# Fitting an antibody to a DUF2190 protein, side chain by side chain

How do you grip a surface made mostly of loops, where greasy side chains sit among charges and exposed backbone? A binder has to cover the hydrophobic parts without stranding the polar groups beside them. That is the problem posed by our target, a DUF2190 family protein from Gammaproteobacteria.

The target sequence: MRIADGNKIDLTAPIGGFIKDVPAKYGSLIVVPNYSAKEGQVVSCTYRGLFDGPIKAGDSPTFTGEDAYFHDGEFTKTLPVGDGAVTVPVGVFIDNGVLLMGFSVSG

The starting antibody Fv, with its heavy-chain and light-chain variable domains: VH: QVQLQESGPGLVAPSQSLSITCTVSGFSLTSSKINWVRQPPGKGLEWLGMISYFGLTYYNSALKSRLSISKDNSKSQVFLKMNSLHTDDTARYYCARENPRDTNYWGQGTTVTVSS VL: DIVLTQSPASLSASVGETVTITCRASGNIDNDIAWYQQKQGKSPQLLVYYLGFLADGVPSRFSGSGSGTQYSLKINSLQPDDFGSYYCQHLDLPRTFGGGTKLEIK

Modelled complex:
């Protein structure tokens, strides 16, 4: 049985809540909340699509389809390093945004 | 230390153009949005526009045809340009940082007077 | 564009009182609202955003509430430092400010 249409999922906001349009790691998934919600509230989140979001200082993506990673709440073209770093791309830098592909980003 | 500072011309004649530079320190323009806001003397706040992380721009609907916002991430500078000035454009002009998880920080503002 | 109507335009109160400032939107804004304080001669400072999130360093005696088209900022136990002007702002695009409320010492 299909539970929901693609691209969106209802999630319970974690400790610290969700802020509208701010990408966050939720388990193994990067999600973009569609509205702000305090901890415990259910909120629609988008996990695929083209997004505007914060980029790690010093990065200069050219938006030509290069791999995008997510580290410490920011997007980066630089492979994250260190223990617990997520080394699987979340999508690509393209068309002046990050195209989130809905990948599982275990780490 | 997060800081924003506006620099503008002070006095400008009507029909000319206004250029204001917002110079920032203590944060990256790739990780924050910058809003422009003005306040005429003795009056309320008016939102002018915003530039996003990737350089996308959004404008006040009534002023859109006269406004241009741009930035230079490497110089930590955001630019406001307004064409075809009127005396009603006399105001204090602010730039303000918007960060997803943090307080908006405001510059001190710069006063622009449009007068013959 | 959303028009925000703030009331009252001005308000006098004593230290220790509780005050409420209201902001009415011309259409549903889905709690996409912020509140700012501006002391005379100073830049505005964010107090509350997305209805119930307090900005860093803002004491819990400030609170936002509302839904749909009706929103309020409540200030419990007024302190001398709370006197100044207050603005609501619609946070979706294009953004708009309310007309402001001046809070003066009685």
């Amino acid at each position: 049985m299909r539970i929901a249409d693609g691209n969106k999922i209802d999630l319970t906001a974690p400790i610290g809540g969700f802020i509208k349009d701010v990408p966050a790691k939720y388990g193994s998934l990067i999600v973009v909340p569609n509205y702000s919600a305090k901890e415990g509230q259910v909120v629609s989140c988008t996990y695929r699509g083209l997004f505007d979001g914060p980029i790690k200082a010093g990065d200069s993506p050219t938006f030509t389809g290069e791999d995008a990673y997510f580290h410490d709440g920011e997007f980066t073209k630089t492979l994250p390093v260190g223990d617990g770093a997520v080394t699987v791309p979340v999508g690509v830098f393209i068309d002046n945004g990050v195209l989130l592909m809905g990948f599982s980003v275990s780490g | 230390q997060v800081q924003l500072q506006e620099s503008g011309p002070g006095l400008v004649a009507p029909s000319q153009s206004l250029s204001i530079t917002c110079t920032v320190s203590g944060f990256s323009l790739t990780s924050s949005k910058i809003n422009w806001v003005r306040q005429p003397p003795g009056k309320g706040l008016e939102w002018l526009g915003m530039i996003s992380y990737f350089g996308l721009t959004y404008y006040n609907s009534a002023l859109k045809s006269r406004l241009s916002i741009s930035k230079d991430n490497s110089k930590s500078q955001v630019f406001l340009k307004m064409n075809s000035l009127h005396t009603d454009d006399t105001a204090r002009y602010y730039c303000a940082r918007e960060n997803p998880r943090d307080t908006n920080y405001w510059g001190q503002g710069t006063t622009v007077t449009v007068s013959s | 564009d959303i028009v925000l109507t703030q009331s009252p335009a001005s308000l006098s109160a004593s230290v220790g009182e509780t005050v409420t400032i209201t902001c009415r939107a011309s259409g549903n804004i889905d709690n996409d609202i912020a509140w700012y304080q501006q002391k005379q001669g100073k830049s505005p400072q964010l107090l509350v955003y997305y209805l119930g999130f307090l900005a860093d360093g803002v004491p819990s005696r400030f609170s936002g509430s509302g839904s749909g088209t009706q929103y309020s900022l409540k200030i419990n136990s007024l302190q001398p430092d709370d006197f100044g002007s207050y603005y609501c702002q619609h946070l979706d695009l294009p953004r708009t400010f309310g007309g402001g409320t001046k809070l003066e010492i009685k």

All structures and binding outcomes here come from computer prediction, with nothing measured. Residues are numbered sequentially along each chain, without a standard antibody scheme. Each mutant is built on and compared with the best design so far, called the reference.

## Heavy-chain S31Y/F54Q

Heavy-chain Ser31 grazes the target's Pro54, Ile55 and Glu74, while heavy-chain Phe54 nestles among target residues including Ile55, Phe63 and Val98. What happens when the first becomes aromatic and the second polar?

Computed binding goes down sharply, and no reliable pose emerges. Glutamine is plausibly a poor match for that greasy patch, though the tyrosine may contribute.

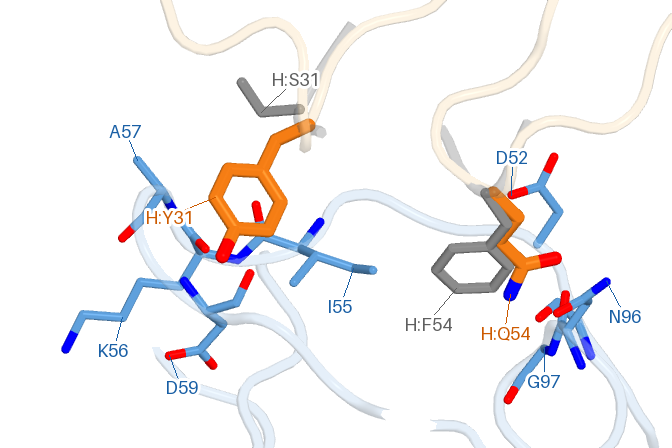
Heavy-chain S31Y/F54Q laid onto the reference pose near target Asp52, Ile55 and Asn96, with old side chains gray, new ones orange and target residues blue. Dashes in these pictures mark polar contacts in a single prediction; the text counts only contacts that most of the models share.

## Heavy-chain T30M/S31L/R101T and light-chain D32Q

Heavy-chain Thr30 hydrogen-bonds to the backbone of target Ile55, heavy-chain Ser31 and Arg101 touch the target only lightly, and light-chain Asp32 forms a salt bridge with target Lys20. How does replacing them all play out?

The mutant ranks far worse and cannot be placed with confidence. Removing the threonine hydroxyl and the aspartate charge could each be costly, but the changes cannot be separated.

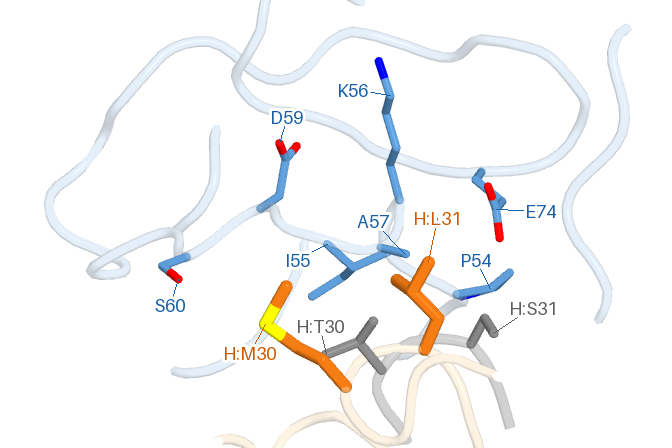
Heavy-chain T30M/S31L laid onto the reference pose beside target Pro54, Ile55 and Glu74.

## Heavy-chain L56R and light-chain G52N

Heavy-chain Leu56 has no lasting contact, and light-chain Gly52 just brushes target Lys38. What do longer, polar side chains do here?

Predicted binding is improved, and this mutant becomes the reference. Heavy-chain Arg56 hydrogen-bonds to the backbone of target Asp95 and Asn96, as suits a long donor reaching for exposed carbonyls. Light-chain Asn52 rests against target Lys38 and hydrogen-bonds to it through its own backbone. Either change could account for the gain.

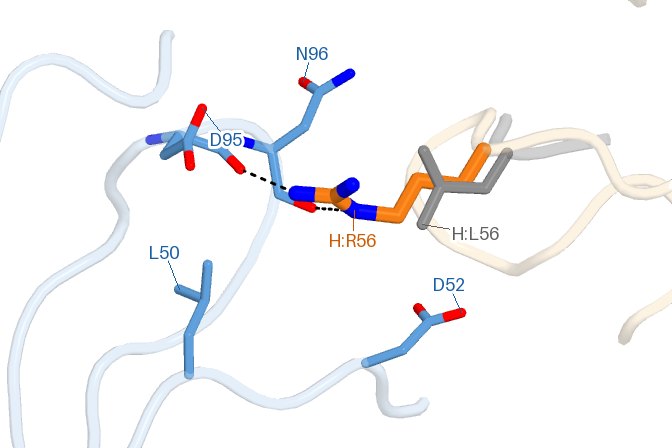
Heavy-chain L56R with target Asp95 and Asn96.

## Heavy-chain S31K/R56T

Heavy-chain Ser31 lies near the target's acidic Glu74, and heavy-chain Arg56 holds the backbone of target Asp95 and Asn96. How do a lysine and a threonine compare?

This pair is expected to hurt binding. Lys31 does form a salt bridge with Glu74, but Thr56 bonds only to Asn96, and light-chain Asn52 loses target Lys38. The new ion pair apparently cannot cover the losses.

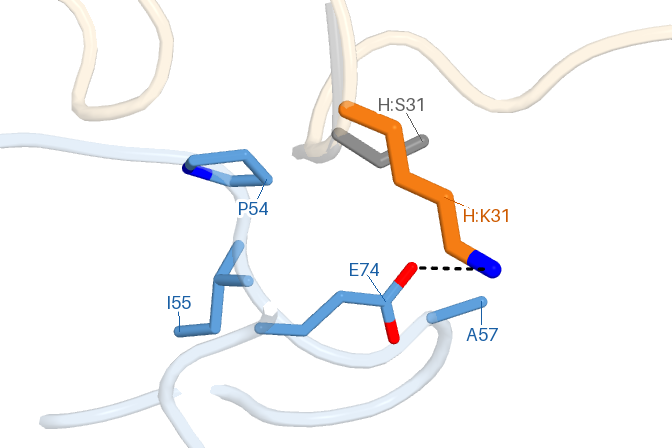
Heavy-chain S31K with target Pro54, Ile55 and Glu74.

## Heavy-chain Y53R/F54V

Heavy-chain Tyr53 lies across target Asp52, Gly53 and Pro54, and heavy-chain Phe54 covers the neighboring hydrophobic patch. What if both rings go?

Predicted binding is greatly reduced, with no dependable pose. Arginine may be unable to mimic a ring lying on glycine and proline, and valine may be too short for the patch.

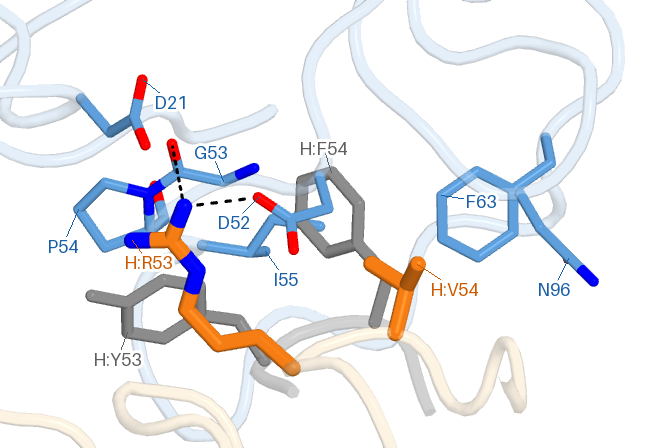
Heavy-chain Y53R/F54V near target Asp52, Gly53, Pro54 and Phe63.

## Heavy-chain R56F and light-chain D92M

Heavy-chain Arg56 bonds to the backbone of target Asp95 and Asn96, and light-chain Asp92 pairs with target Lys20. Can hydrophobic side chains do these jobs?

Computed binding goes down. Phe56 settles against target Phe63 and Asn96, while Met92 finds no stable partner. Heavy-chain Lys33 picks up a salt bridge to target Asp52, but the new contacts seem to be worth less than the polar ones surrendered.

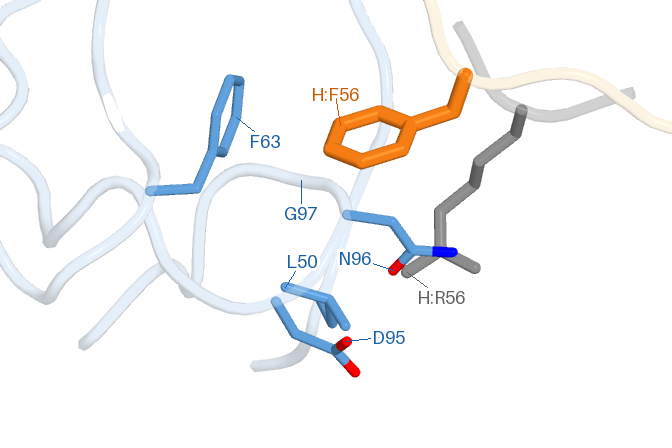
Heavy-chain R56F with target Phe63, Asp95 and Asn96.

## Heavy-chain Y58V and light-chain Y50P

Heavy-chain Tyr58 makes no consistent contact, whereas light-chain Tyr50 leans on target Ile19, Lys20 and Ser36. What comes of shrinking both?

The mutant ranks worse, and its pose shifts. Pro50 reaches only Ser36, Val58 still touches nothing steadily, and heavy-chain Glu98 ends up near the like-charged target Asp21. Losing the light-chain ring's broad contact is the likelier cause.

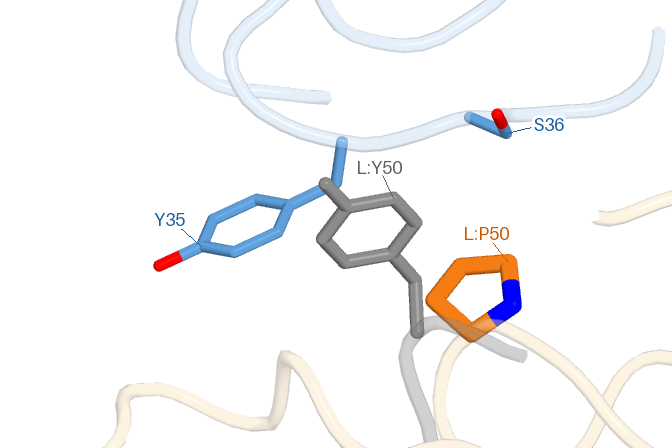
Light-chain Y50P near target Tyr35 and Ser36, with the old binder laid onto the new pose.

## Heavy-chain S28Y/S31D/S52F/Y53F

On the heavy chain, Ser28 touches target Ala57, Ser31 skims target Glu74, Ser52 hydrogen-bonds to target Asp52, and Tyr53 covers target Gly53 and Pro54. How does a more aromatic, more acidic set fare?

These changes are predicted to weaken binding severely, leaving the pose uncertain. Crowding by the added rings and repulsion between Asp31 and Glu74 are both possible. The conservative Y53F cannot be judged in this company.

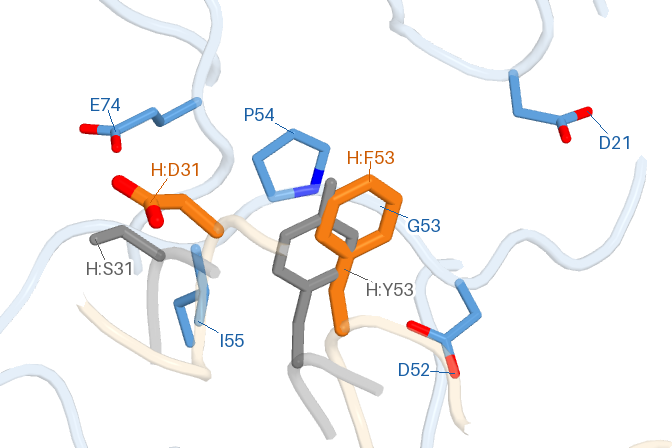
Heavy-chain Y53F/S31D near target Asp52, Pro54 and Glu74.

## Heavy-chain S31T/P100F

Heavy-chain Ser31 sits at the edge of the interface, and heavy-chain Pro100 rests on target Val22. Does extra bulk matter at these spots?

Predicted binding is essentially unchanged, so the reference stays. Thr31 remains a glancing contact, while Phe100 leaves Val22 and only skims target Ile19. The proline's contact therefore looks dispensable.

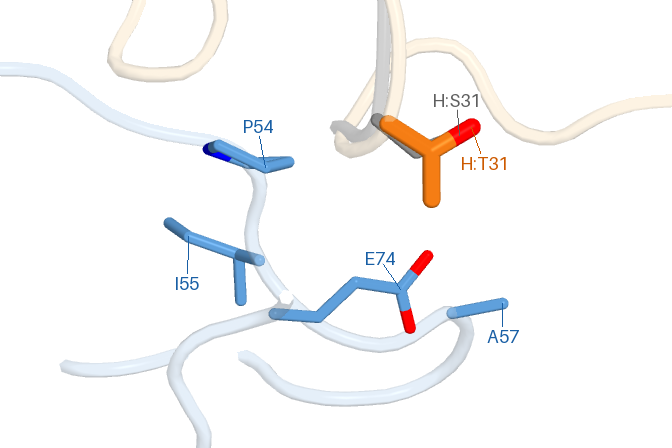
Heavy-chain S31T with target Pro54, Ile55, Ala57 and Glu74.

## Heavy-chain Y53Q and light-chain F53L

Heavy-chain Tyr53 covers target Asp52 through Pro54, and light-chain Phe53 presses on target Ile19, Ala37 and Lys38. What follows when each chain gives up a ring?

Computed binding drops steeply, and no convincing complex forms. Flat aromatic faces may suit both surfaces better than flexible side chains do, although one change alone could be responsible.

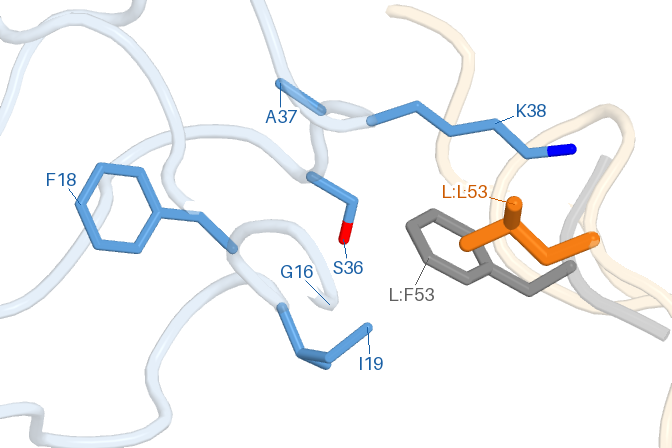
Light-chain F53L laid onto the reference pose near target Ile19, Ala37 and Lys38.

## Heavy-chain P100F and light-chain D32Q

Heavy-chain Pro100 contacts target Val22, and light-chain Asp32 pairs with target Lys20. What happens when P100F is combined with a neutral amide in place of that acid?

The mutant ranks far worse. Phe100 has no regular contact, and Gln32 still touches Lys20 but cannot form a salt bridge. Since P100F was tolerated alongside S31T, the missing charge is the leading suspect.

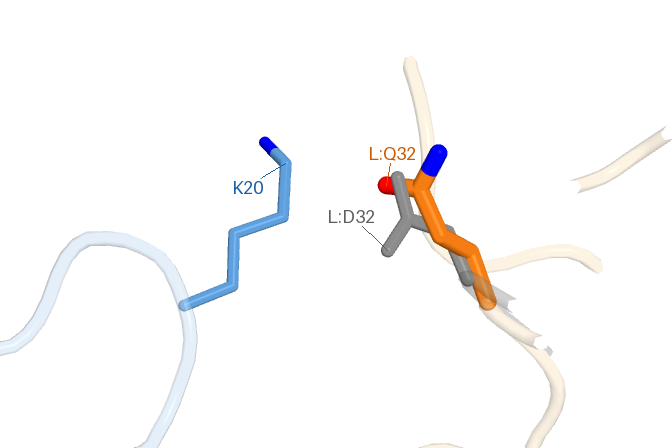
Light-chain D32Q with target Lys20.

## Heavy-chain S28L/T30F

Heavy-chain Ser28 meets target Ala57, and heavy-chain Thr30 grips target Ile55 through packing and backbone hydrogen bonds. How do larger, greasier residues compare?

Predicted binding is reduced. Leu28 keeps the Ala57 contact and Phe30 spreads over target Ile55, Asp59 and Pro61, but the hydrogen bonds to Ile55 vanish. They probably matter more than the added surface.

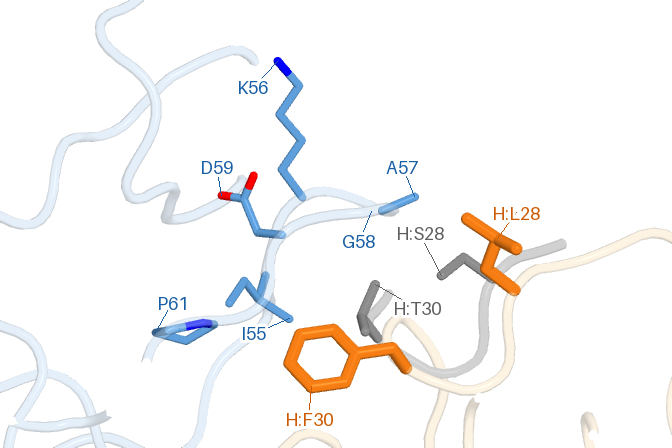
Heavy-chain S28L/T30F with target Ile55, Ala57, Asp59 and Pro61.

## Heavy-chain Y53N/R101K

Heavy-chain Tyr53 lies on target Asp52 through Pro54, and in this reference heavy-chain Arg101 hydrogen-bonds to the backbone of target Gly16. What do asparagine and lysine make of these positions?

The pair is expected to hurt binding badly, and no trustworthy pose is found. Lysine preserves the charge, so suspicion falls mainly on the lost tyrosine, though arginine's hydrogen bond may count too.

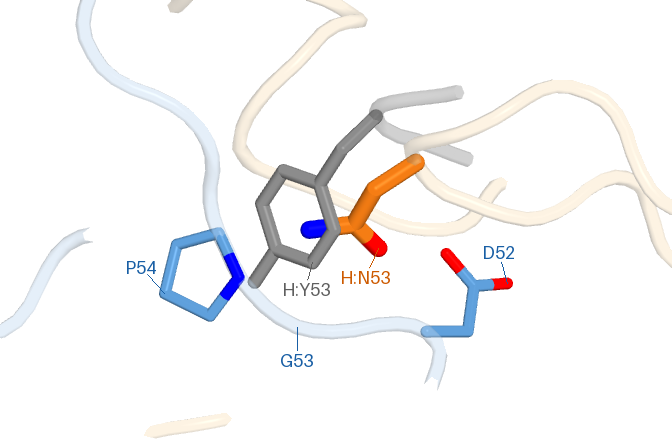
Heavy-chain Y53N with target Asp52, Gly53 and Pro54.

## Heavy-chain Y58N and light-chain Y50K

Heavy-chain Tyr58 stays clear of the target, while light-chain Tyr50 contacts target Ile19, Lys20 and Ser36. How does the interface respond to an amide and a positive charge?

Computed binding goes far down, without a well-defined pose. A lysine at light-chain 50 would remove the ring and put a like charge beside Lys20, which could explain the result.

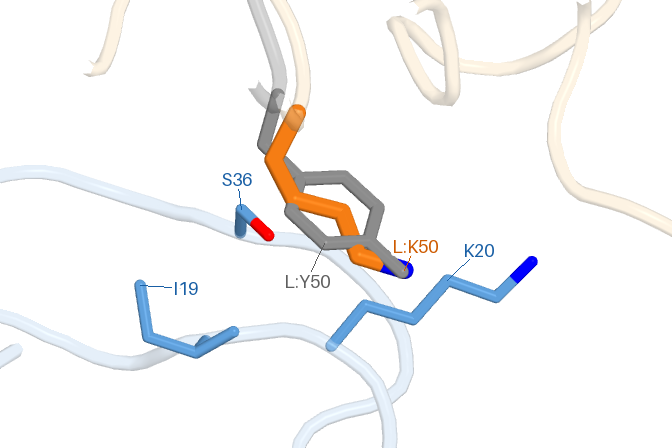
Light-chain Y50K with target Ile19, Lys20 and Ser36.

## Heavy-chain S52K/F54L

Heavy-chain Ser52 hydrogen-bonds to target Asp52, and heavy-chain Phe54 occupies the patch around target Ile55 and Phe63. What happens with a longer, charged residue at the first position and a smaller hydrophobe at the second?

Predicted binding is greatly improved, making this the new reference. Lys52 lies against Asp52, though without a clear salt bridge. Leu54 keeps most of the ring's partners but gives up target Gly53 and Val98. The contacts do not explain so large a gain; a better fit for leucine and a positive charge near Asp52 are both candidates.

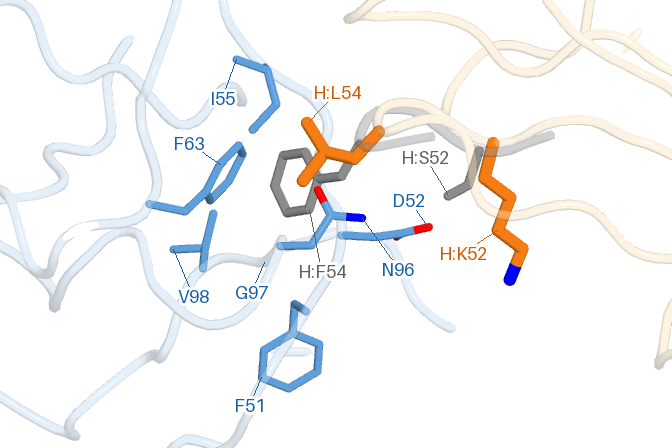
Heavy-chain S52K/F54L with target Asp52, Ile55, Phe63 and Asn96.

## Heavy-chain T30Y/Y53R and light-chain D32Y/Y50F

Heavy-chain Thr30 and Tyr53 hold the target loop from Asp52 to Ile55, while light-chain Asp32 and Tyr50 flank target Lys20. What does remodeling both regions do?

This mutant ranks far worse, and its placement is unreliable. It removes a hydrogen-bonding threonine, a ring and a salt bridge together, so the subtler Y50F cannot be assessed.

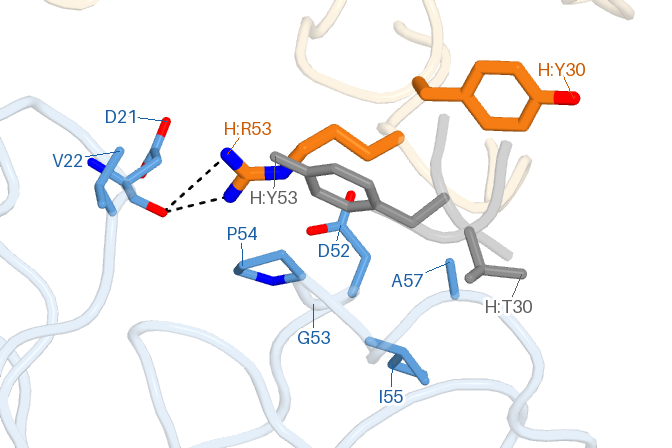
Heavy-chain T30Y/Y53R near target Asp52, Pro54 and Ile55.

## Heavy-chain Y58D/T103P and light-chain D30H/N31T

Light-chain Asp30 grazes target Tyr35, and heavy-chain Tyr58, heavy-chain Thr103 and light-chain Asn31 have no persistent contacts. Do such peripheral positions matter?

The set is predicted to strengthen binding, and it is carried forward as the reference. His30 still only brushes Tyr35, the other new residues stay clear, and heavy-chain Lys52 eases away from target Asp52. Direct contacts offer no explanation, so the effect may come from loop shape or overall charge.

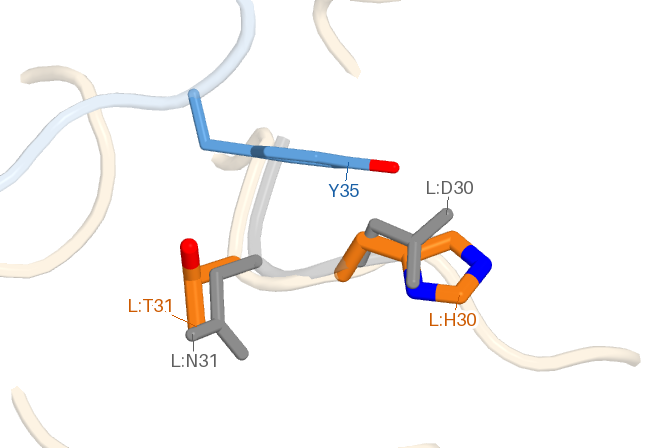
Light-chain D30H/N31T near target Tyr35.

## Heavy-chain K52S/L54F

Heavy-chain Lys52 now only skims target Asp52, while heavy-chain Leu54 fills its patch and hydrogen-bonds through its backbone to target Asn96. How do the original residues perform in this setting?

Computed binding falls a long way. Ser52 regains its bond to Asp52, but Phe54 contacts target Ile55, Pro61 and Phe63 and no longer holds Asn96 or Gly97. Heavy-chain Thr30 also loses part of its grip on Ile55. The larger ring may sit differently and disturb its neighbors, though the two changes remain entangled.

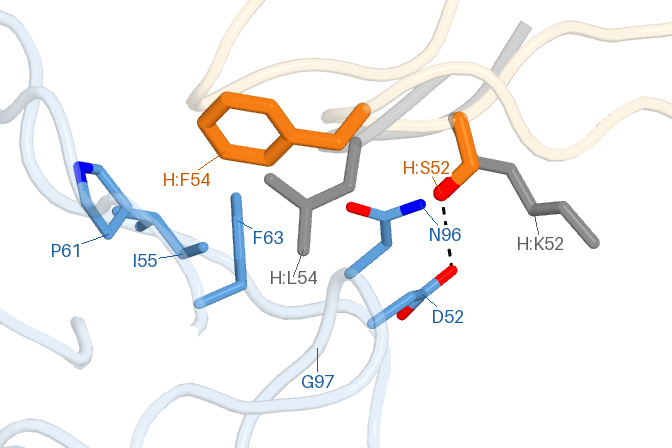
Heavy-chain K52S/L54F with target Asp52, Ile55, Pro61 and Phe63.

## What this target wants

The best design overall carries heavy-chain S52K/F54L/L56R/Y58D/T103P and light-chain D30H/N31T/G52N. Its predicted binding is far better than the starting antibody's, and its interface is modeled with confidence.

The final sequence: VH: QVQLQESGPGLVAPSQSLSITCTVSGFSLTSSKINWVRQPPGKGLEWLGMIKYLGRTDYNSALKSRLSISKDNSKSQVFLKMNSLHTDDTARYYCARENPRDPNYWGQGTTVTVSS VL: DIVLTQSPASLSASVGETVTITCRASGNIHTDIAWYQQKQGKSPQLLVYYLNFLADGVPSRFSGSGSGTQYSLKINSLQPDDFGSYYCQHLDLPRTFGGGTKLEIK

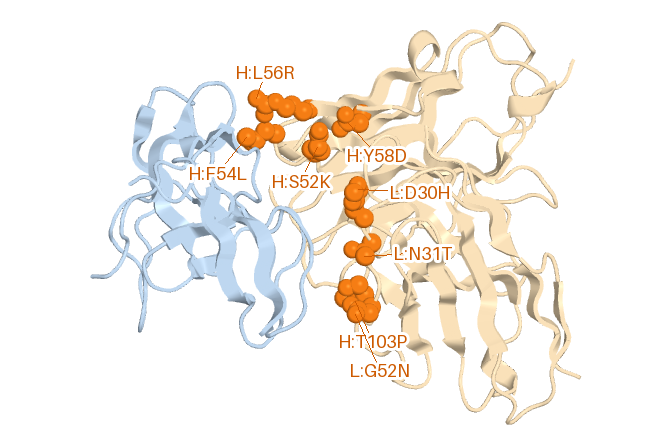
The final complex, with the target pale blue, the binder pale orange and side chains that differ from the start shown as orange spheres.

On the heavy chain, the predictions favor Thr30 hydrogen-bonding to the backbone of target Ile55 and Tyr53 lying over target Gly53 and Pro54. They favor a medium-sized hydrophobe, Leu54, against target Ile55 and Phe63, together with Lys52. Beside these, the long donor Arg56 reaches the backbone of target Asp95 and Asn96.

On the light chain, they favor the acids Asp32 and Asp92 around target Lys20, the rings Tyr50 and Phe53 over target Ile19, and Asn52 against target Lys38. Most of this evidence comes from combined changes, so the pattern is firmer than any single assignment.

The predictions argue against neutralizing the acids near target Lys20, stripping away the tyrosines at heavy-chain 53 and light-chain 50, or trading hydrogen bonds to the target's backbone for hydrophobic bulk. Explore the rim of the interface, and keep those anchors in place.